Predicted effects of mutations in a minibinder against a phage head closure protein

The surface covered by the binder lay on a phage head closure protein from Peribacillus. It combined a greasy patch on the target's strands with polar and acidic loops around it. The binder was an 88-residue minibinder that met this surface mainly through its third and fourth helices and the loop between them. All structures and binding effects reported here were computed; none was measured in a laboratory.

Target sequence: MNEFPHIVTIEKEGNIPDGVGGEYLGWLTFKEASDALVIPTTEGHKVFMEYDEEINSTMRVIHGEKKLRINDVIDQGGQNEILLVLCEK
Starting binder sequence: SEEEEVDEEEEEFIKDLIKKIVEYAAETQGEDKEEVEKALYAASGNPTFRKLLIEIAKLLKKDATEDIDEDDIASFLIRKLRRILEKQ

Structure prediction before any mutation:
């Protein structure tokens, strides 16, 4: 319980075989168990996390049971160190 | 005017946040308050860390819908502080 509950997983869309010759669009793990700080706001959620150049607005953040679509990804200070990820509610 | 007026309010937000971090580090990790405070003020000269402090401080005072454990915030910032110190 003393672990910080701000560990997040980043998911990306991908094609998942349906077992009968087709595919459907689903969510695949892109980056698991990343250290973050998740702050709920009136506009949605702001997520501070380690820089990763591949994280983008087609992905989503999983925090506990919350599944948060990404609206924007901002490099804080432009030093490739910390991302501010702006998510939906 | 084009003067840098931003700064008294932002500096106060930063001071408040730094104080909370120092108290957390002393209470939970046995760190020397003066040493942690000195390191935090030195790190606040790093553009990335300073912007992180300002953004978090503003959120806590103005935008957060509440429910964020301040210990979670302090521990996150201490982890980033340590990363910055290791790079110097």
């Amino acid at each position: 319980m003393n672990e910080f509950p701000h560990i997040v997983t980043i998911e990306k869309e991908g094609n998942i075989p349906d077992g009968v010759g087709g595919e459907y669009l689903g969510w695949l793990t892109f980056k698991e168990a990343s250290d973050a700080l998740v702050i709920p706001t009136t506009e949605g959620h702001k997520v501070f996390m380690e820089y990763d150049e591949e994280i983008n607005s087609t992905m989503r953040v999983i925090h506990g049971e919350k599944k948060l679509r990404i609206n924007d990804v901002i490099d804080q200070g432009g030093q490739n160190e910390i991302l501010l990820v702006l998510c939906e509610k | 005017s084009e003067e840098e007026e931003v700064d008294e309010e932002e500096e106060e937000f930063i001071k408040d946040l730094i104080k909370k971090i120092v108290e957390y580090a002393a209470e939970t990790q046995g760190e020397d308050k003066e040493e942690v405070e000195k390191a935090l003020y030195a790190a606040s000269g790093n553009p990335t860390f300073r912007k992180l402090l300002i953004e978090i401080a503003k959120l806590l005072k103005k935008d957060a819908t509440e429910d964020i454990d301040e210990d979670d915030i302090a521990s996150f910032l201490i982890r980033k502080l340590r990363r910055i110190l290791e790079k110097q």

On the target, the strand residues L37, I39, F48 and I82 formed the greasy patch, with H6, P40 and K46 also on strands. The loops supplied M1 to P5, T41 to E43, and Q76 to E81. In the starting design, binder residues L52, I56 and L59 on helix 3 and I73 and F76 on helix 4 packed against the patch. Around them, T48 and K51 met the Q76 to E81 region, T65 in the connecting loop bonded to P40, and D72 bonded to H6. Each variant below was compared with the incumbent, the best design up to that point.

1. Variant T48Q + I73L changed one residue on each of the two main helices. T48, on helix 3, packed on target Q79 and E81, while I73, on helix 4, packed on target L37. The variant was annotated as affinity-lowering in the prediction, by a plain margin, and the starting design remained the incumbent. Q48 still packed on Q79 but no longer on E81, and L73 kept its contact with L37. Elsewhere, L60 gained packing on I39 and K80 lost a salt bridge with E50. The longer glutamine may have suited this spot less well than threonine, but the two mutations were not separated.

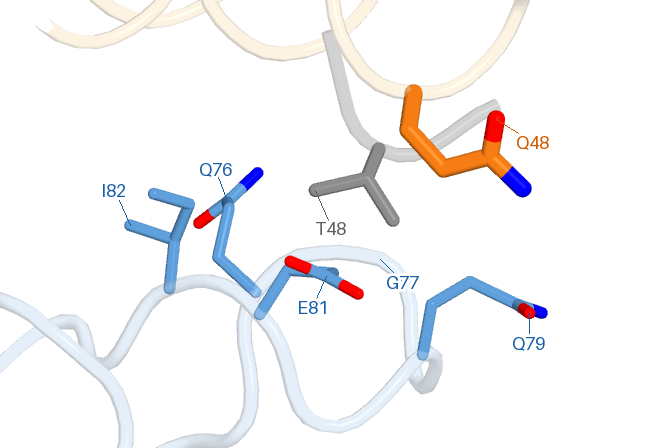
Close-up of T48Q, with the old side chain in gray, the new one in orange and target residues Q76, G77, Q79, E81 and I82 in blue. Dashes in these pictures mark polar contacts in a single prediction; the text goes by what most predictions agree on, which may be fewer bonds.

2. Variant L52F + E55L altered two helix 3 residues that both packed on target F48. One mutation exchanged a leucine for a larger aromatic ring, and the other exchanged an acidic side chain for a greasy one. In this model, the pair appeared to leave the binder far worse at binding the target than the incumbent, which was kept. The modelled complex was too uncertain for new contacts to be read. Phenylalanine's extra bulk at position 52 may have been hard to accommodate, although the loss of the charge at E55 could equally have mattered.

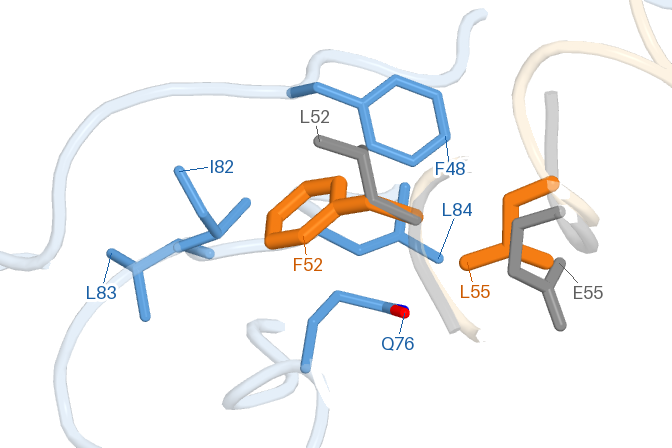
Close-up of L52F and E55L, laid onto the earlier design's pose, with target residues F48, Q76, I82, L83 and L84.

3. Variant K51L + F76V paired a helix 3 mutation with one on helix 4. K51 packed on target Q76, and F76 packed on target A36, L37 and F48. A quick computed pass on K51L + F76V suggested that it hurt binding badly, and the incumbent stayed unchanged. Again, no reliable placement emerged, so the fate of the individual contacts is unknown. Valine is much smaller than phenylalanine and has no ring, so it probably filled less of the space against the greasy patch. The contribution of K51L could not be told apart from that of F76V.

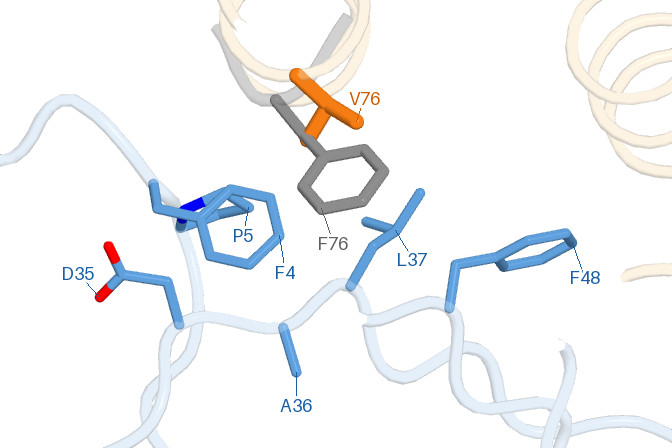
Close-up of F76V, with target residues F4, P5, D35, A36, L37 and F48.

4. Variant I56L + K87R made two conservative mutations. I56, on helix 3, packed on target L37 and F48, and K87, near the end of helix 4, formed a salt bridge with target E81. It was the I56L + K87R variant whose binding was assessed here, and that binding was predicted to be stronger than the incumbent's. Both mutations were carried forward. L56 held the same two contacts, whereas R87 had no steady contact with the target. P47 gained packing on Q79, T48 gained a hydrogen bond to the backbone of Q76, and I73 moved from L37 to I39. Against this, T65 lost its backbone-to-backbone hydrogen bond with P40, and D72 lost its packing on H6. These mixed changes do not clearly explain the gain.

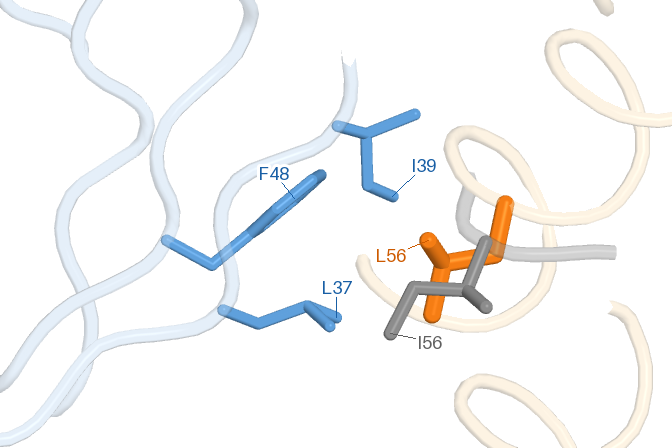
Close-up of I56L, with target residues L37, I39 and F48.

5. Variant T48L + T65I replaced two threonines with greasy residues. In the new incumbent, T48 made a hydrogen bond to the backbone of target Q76 and packed on I82, while T65, in the loop between the helices, packed on T41. The variant was annotated as affinity-lowering, a plain predicted loss, and was not carried forward. L48 packed on Q76, E81 and I82, and I65 packed on I39. The binder backbone at A64 and E66 gained hydrogen bonds to the backbones of T42 and P40, and E66 also packed on T41. P47, L52 and E55 each lost a contact, with Q79, I82 and F48 respectively. Leucine's side chain cannot form the hydrogen bond that T48 had made, which may be part of the reason.

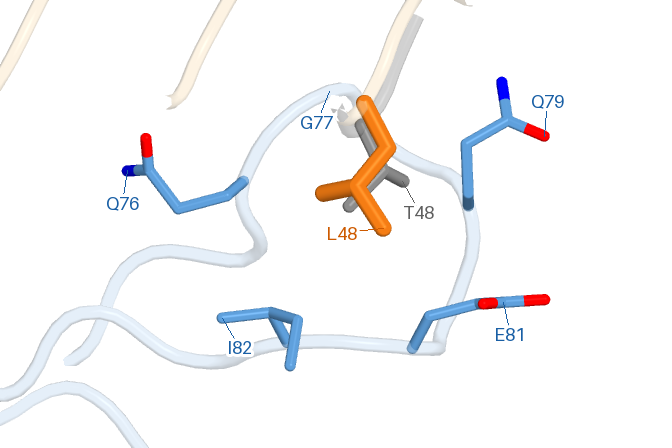
Close-up of T48L, with target residues Q76, G77, Q79, E81 and I82.

6. Variant K51Q + L59F combined two helix 3 mutations. K51 packed on target Q76, and L59 packed on target I39, K46 and F48. In this model, the variant appeared to leave the binder worse at binding the target, by a plain margin, so the incumbent was retained. Q51 still packed on Q76. F59 kept I39 and reached T41, but lost K46 and F48. D63 gained a hydrogen bond to the backbone of T42, while I73 lost I39 and R79 lost M1. The larger, rigid ring at position 59 may have fitted this patch less well than leucine, though K51Q was present too.

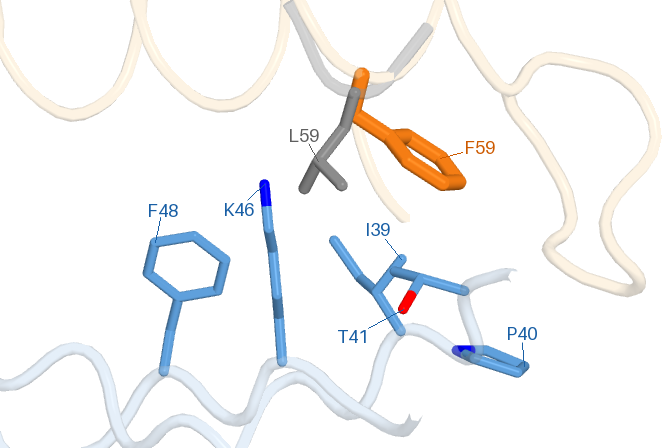
Close-up of L59F, with target residues I39, P40, T41, K46 and F48.

7. Variant L59W + R83Y placed an aromatic residue on each helix. L59 packed on target I39, K46 and F48, and R83, on helix 4, packed on target E3 and formed a salt bridge with it. A quick computed pass on L59W + R83Y suggested a large loss of binding, and the mutations were set aside. W59 packed only on I39, with a hydrogen bond to the backbone of P40. Y83 packed on E50 and E81, and the whole binder shifted its position. T48, L56 and I68 gained contacts with E81, I39 and P40, while L52, D63 and I73 lost theirs with I82, T41 and I39. Tyrosine lacks arginine's positive charge and could not preserve the salt bridge with E3, a likely part of the cost.

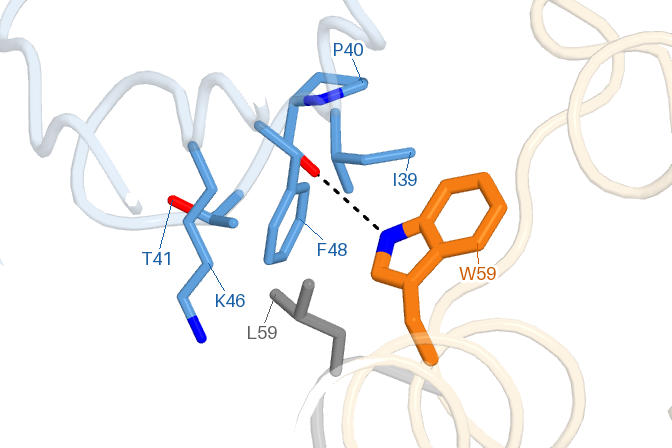
Close-up of L59W, with target residues I39, P40, T41, K46 and F48.

8. Variant E55N + L59W tried the same tryptophan with a different partner. E55 packed on target F48, and L59 made the I39, K46 and F48 contacts already described. It was the E55N + L59W variant whose binding was assessed here, and that binding was predicted to be weaker than the incumbent's, a plain loss rather than a large one. The incumbent stood. N55 kept F48 and added a hydrogen bond to Q76. W59 once more packed on I39 and bonded to the backbone of P40, without K46 or F48. I73 exchanged I39 for L37, and I68 lost I39. Tryptophan's bulk may again have been a poor substitute for leucine, although E55N could also have contributed.

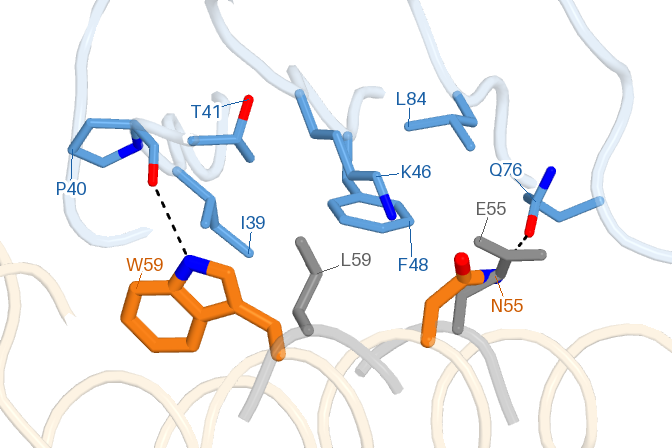
Close-up of L59W and E55N, with target residues I39, P40, T41, K46, F48, Q76 and L84.

9. Variant L52I + L59K joined a subtle change of shape to a change of character. L52 packed on target F48, Q76 and I82, and L59 packed on I39, K46 and F48. The variant was annotated as strongly affinity-lowering in the prediction, and neither mutation was adopted. The model gave no dependable placement from which to read contacts. Lysine's positive charge would be expected to sit poorly against a greasy patch and close to the target's own K46, but this variant alone could not assign the loss.

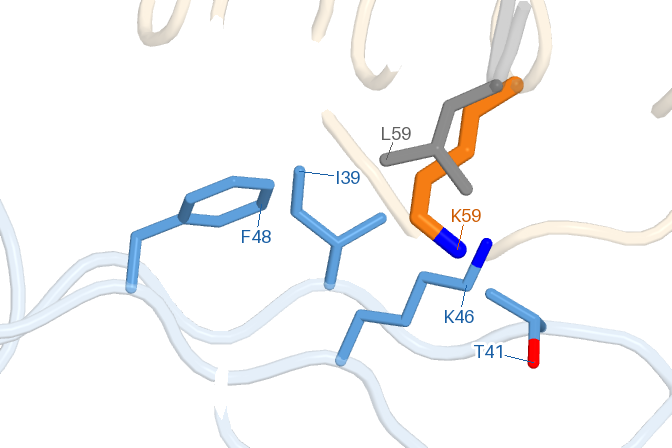
Close-up of L59K, laid onto the earlier design's pose, with target residues I39, T41, K46 and F48.

10. Variant F76W + K80H changed two neighbours on helix 4. In the incumbent, F76 packed on target E3, F4 and L37, and K80 formed a salt bridge with E3. In this model, the variant appeared to leave the binder far worse at binding the target, so the incumbent was unchanged. W76 packed on D35, A36, L37, F48 and I82, and H80 packed on I82. T48 exchanged I82 for Q79, and T65 gained packing on T42 and a backbone-to-backbone hydrogen bond with P40. P47 lost Q79 and D63 lost T41. W76 touched more of the strands but left E3 and F4, while the salt bridge from position 80 disappeared. Histidine is usually less charged than lysine, which may help to explain that last loss.

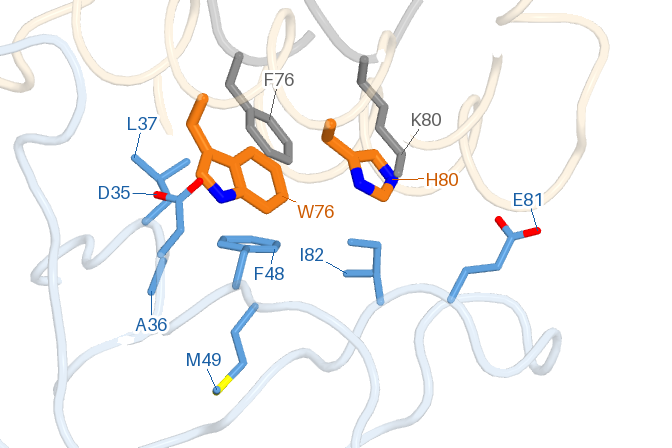
Close-up of F76W and K80H, with target residues D35, A36, L37, F48, M49, E81 and I82.

11. Variant L52I + S75R changed a buried contact and a residue outside the interface. L52 packed on target F48, Q76 and I82, whereas S75, on helix 4, had no steady contact with the target. A quick computed pass on L52I + S75R suggested that it helped binding, by a plain margin, and both mutations joined the incumbent. I52 kept all three contacts, and R75 still had none. T65 gained packing on T42, D67 on P40 and K80 on E3, while L59 lost F48. Isoleucine evidently preserved the greasy contact at position 52 in the model, but the contacts do not show which mutation produced the gain.

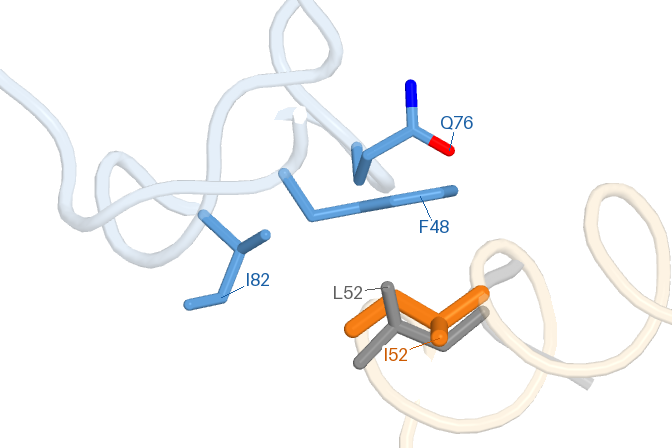
Close-up of L52I, with target residues F48, Q76 and I82.

12. Variant K51L + D72Q removed one positive and one negative charge. K51 packed on target Q76, and D72, at the start of helix 4, packed on target P5 and formed a hydrogen bond to H6. It was the K51L + D72Q variant whose binding was assessed here, and that binding was predicted to be far weaker than the incumbent's. Neither mutation was kept. Yet L51 still packed on Q76, and Q72 retained both its packing on P5 and its bond to H6. T48 and E55 gained packing on Q76 and K46, while P47 and L59 lost Q79 and T41. These small changes do not account for so large a loss.

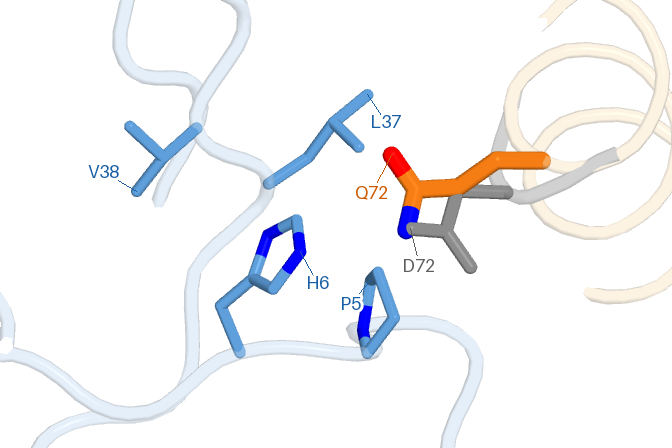
Close-up of D72Q, with target residues P5, H6, L37 and V38.

13. Variant L56F + F76Y altered two residues facing the greasy patch. L56 packed on target F48, and F76 packed on E3, F4 and L37. The variant was annotated as strongly affinity-lowering in the prediction, leaving the incumbent in place. Its modelled position was too unsure to yield new contacts. Tyrosine adds a polar hydroxyl to phenylalanine's ring, which may have been unwelcome in greasy surroundings, but the bulkier residue at position 56 could have been responsible instead.

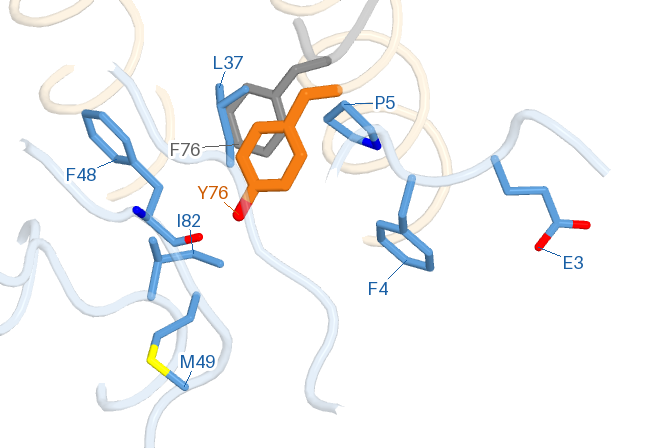
Close-up of F76Y, with target residues E3, F4, P5, L37, F48, M49 and I82.

14. Variant L56V + L59G shortened two greasy side chains on helix 3. L56 packed on target F48, and L59 packed on I39, T41 and K46. In this model, the variant appeared to leave the binder far worse at binding the target, and the incumbent was retained. V56 packed on L37 and F48, but G59 had only a marginal contact with I39, and the binder moved on the surface. T65 regained a backbone-to-backbone hydrogen bond with P40, E66 packed on P40 and F76 on F48. Meanwhile P47, T48 and K51 lost Q79, I82 and Q76. Glycine has no side chain with which to fill the space left by leucine, a probable contributor to the loss.

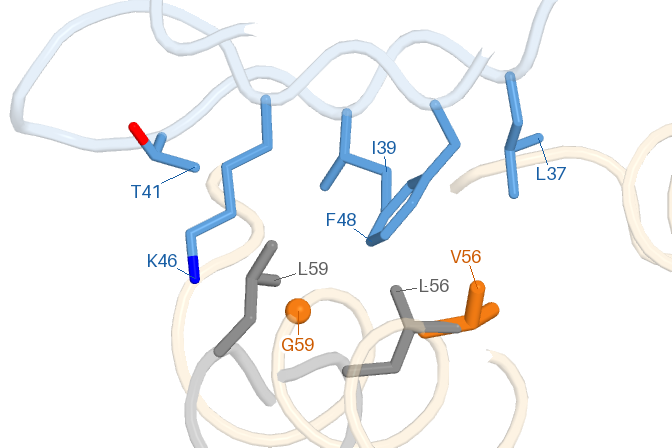
Close-up of L56V and L59G, with target residues L37, I39, T41, K46 and F48.

15. Variant K51A + D63E shortened one side chain and lengthened another. K51 packed on target Q76. D63, in the loop after helix 3, formed a salt bridge with target K46 but also lay close to the like-charged E43. A quick computed pass on K51A + D63E suggested that it helped binding, by a plain margin, and both mutations were carried forward. A51 still packed on Q76. E63 kept the salt bridge with K46, packed on T41 and formed a backbone-to-backbone hydrogen bond with T42. T48 exchanged its hydrogen bond to the backbone of Q76 for one to E81, with added packing there. Glutamate's longer acidic side chain may have suited position 63, although the effect of K51A was not isolated.

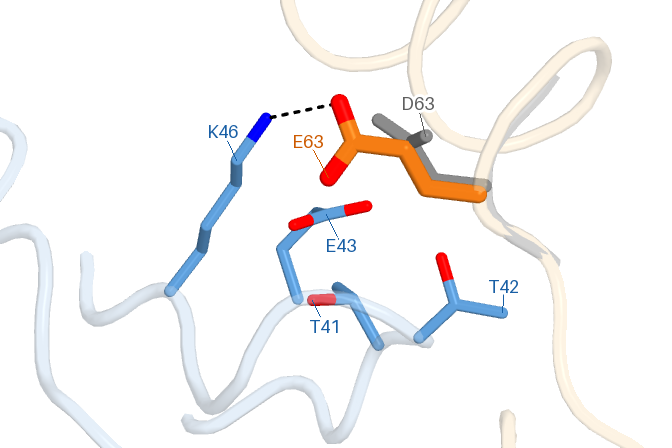
Close-up of D63E, with target residues T41, T42, E43 and K46.

16. Variant I78F + R79V changed adjacent residues on helix 4. I78 had no steady contact with the target, while R79 packed on target M1 and E3 and made a hydrogen bond to the backbone of N2. It was the I78F + R79V variant whose binding was assessed here, and that binding was predicted to be on par with the incumbent's. The incumbent was left as it was. F78 remained without a steady contact, and V79 packed on N2, E3 and F4. T48 gained a hydrogen bond to the backbone of Q76, K62 a salt bridge with E43, and E63 a hydrogen bond to the backbone of T42. E63 lost its salt bridge with K46 and its backbone-to-backbone bond with T42, and I52 lost F48. Valine's greasy contacts may have offset the lost arginine bond.

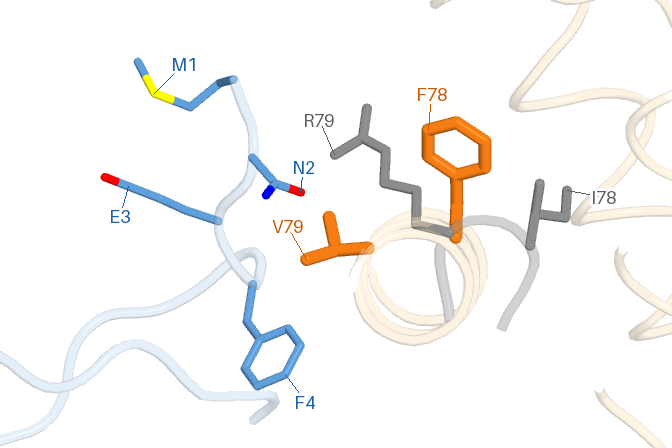
Close-up of R79V and I78F, with target residues M1, N2, E3 and F4.

17. Variant K80I + R83K changed two basic residues on helix 4. K80 packed on target E3 and I82, R83 packed on E3, and each formed a salt bridge with E3. The variant was annotated as strongly affinity-lowering in the prediction, and neither mutation was carried forward. I80 packed on F4 and I82. K83 formed salt bridges with E50 and E81 instead, and packed on E81. P47 gained G77, T48 gained a hydrogen bond to the backbone of Q76, and E66 packed on P40. T48 lost its contacts with E81, and L59 lost T41. With both salt bridges to E3 gone, the acidic residue was left without those partners, a plausible reason for the loss.

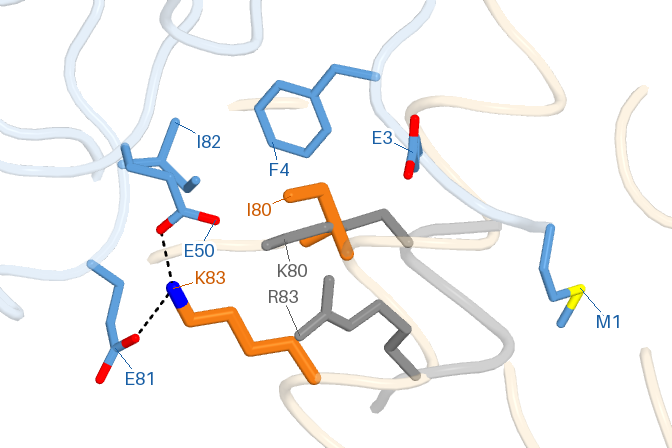
Close-up of R83K and K80I, with target residues M1, E3, F4, E50, E81 and I82.

The best design was therefore the incumbent set by K51A + D63E. It carried I56L, K87R, L52I, S75R, K51A and D63E, and was predicted to bind far better than the starting design.

Final binder sequence: SEEEEVDEEEEEFIKDLIKKIVEYAAETQGEDKEEVEKALYAASGNPTFRAILIELAKLLKKEATEDIDEDDIARFLIRKLRRILERQ

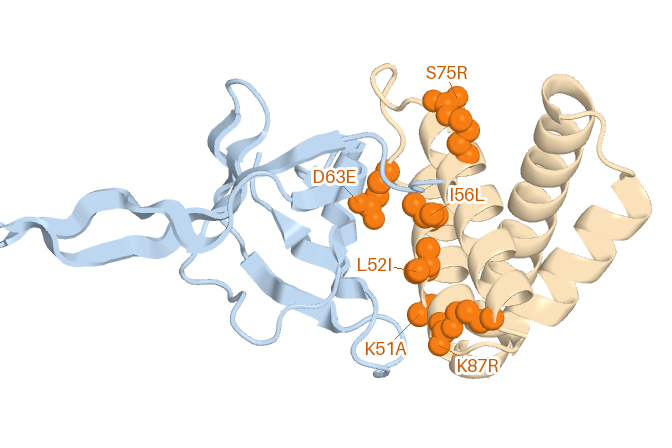
The whole final complex, with the target in pale blue, the binder in pale orange and the side chains that differ from the start shown as orange spheres.

What this target wants from a binder, according to these predictions, is a compact greasy core ringed by well-placed polar and charged residues. On helix 3, the core favored isoleucine at 52 and leucine at 56 and 59, against target residues including I39, F48 and I82. Position 59 was the most consistent: phenylalanine, tryptophan, lysine and glycine all appeared in weaker variants, always with a second mutation. The large loss with L59K probably owed more to the lysine than to L52I, since L52I later appeared in an improved variant. On helix 4, phenylalanine was favored at 76, where valine, tryptophan and tyrosine each accompanied a large loss.

Around the core, the predictions favored a small polar threonine at 48, near Q76 to I82, over glutamine or leucine. Alanine was compatible with position 51, while leucine there appeared only in much weaker variants. An acidic residue served position 63, facing K46, and glutamate was part of an improvement. Aspartate at 72, beside P5 and H6, and the basic pair K80 and R83, facing E3, were also best left alone. Position 79 looked more tolerant, as its change to valine came with no predicted net effect.

The predictions therefore advise against oversized, charged or missing side chains at position 59, and against removing the basic partners of E3. Most of these lessons come from paired mutations, so the share owed to each residue remains uncertain. Retained contacts were not a guarantee either, as K51L + D72Q showed.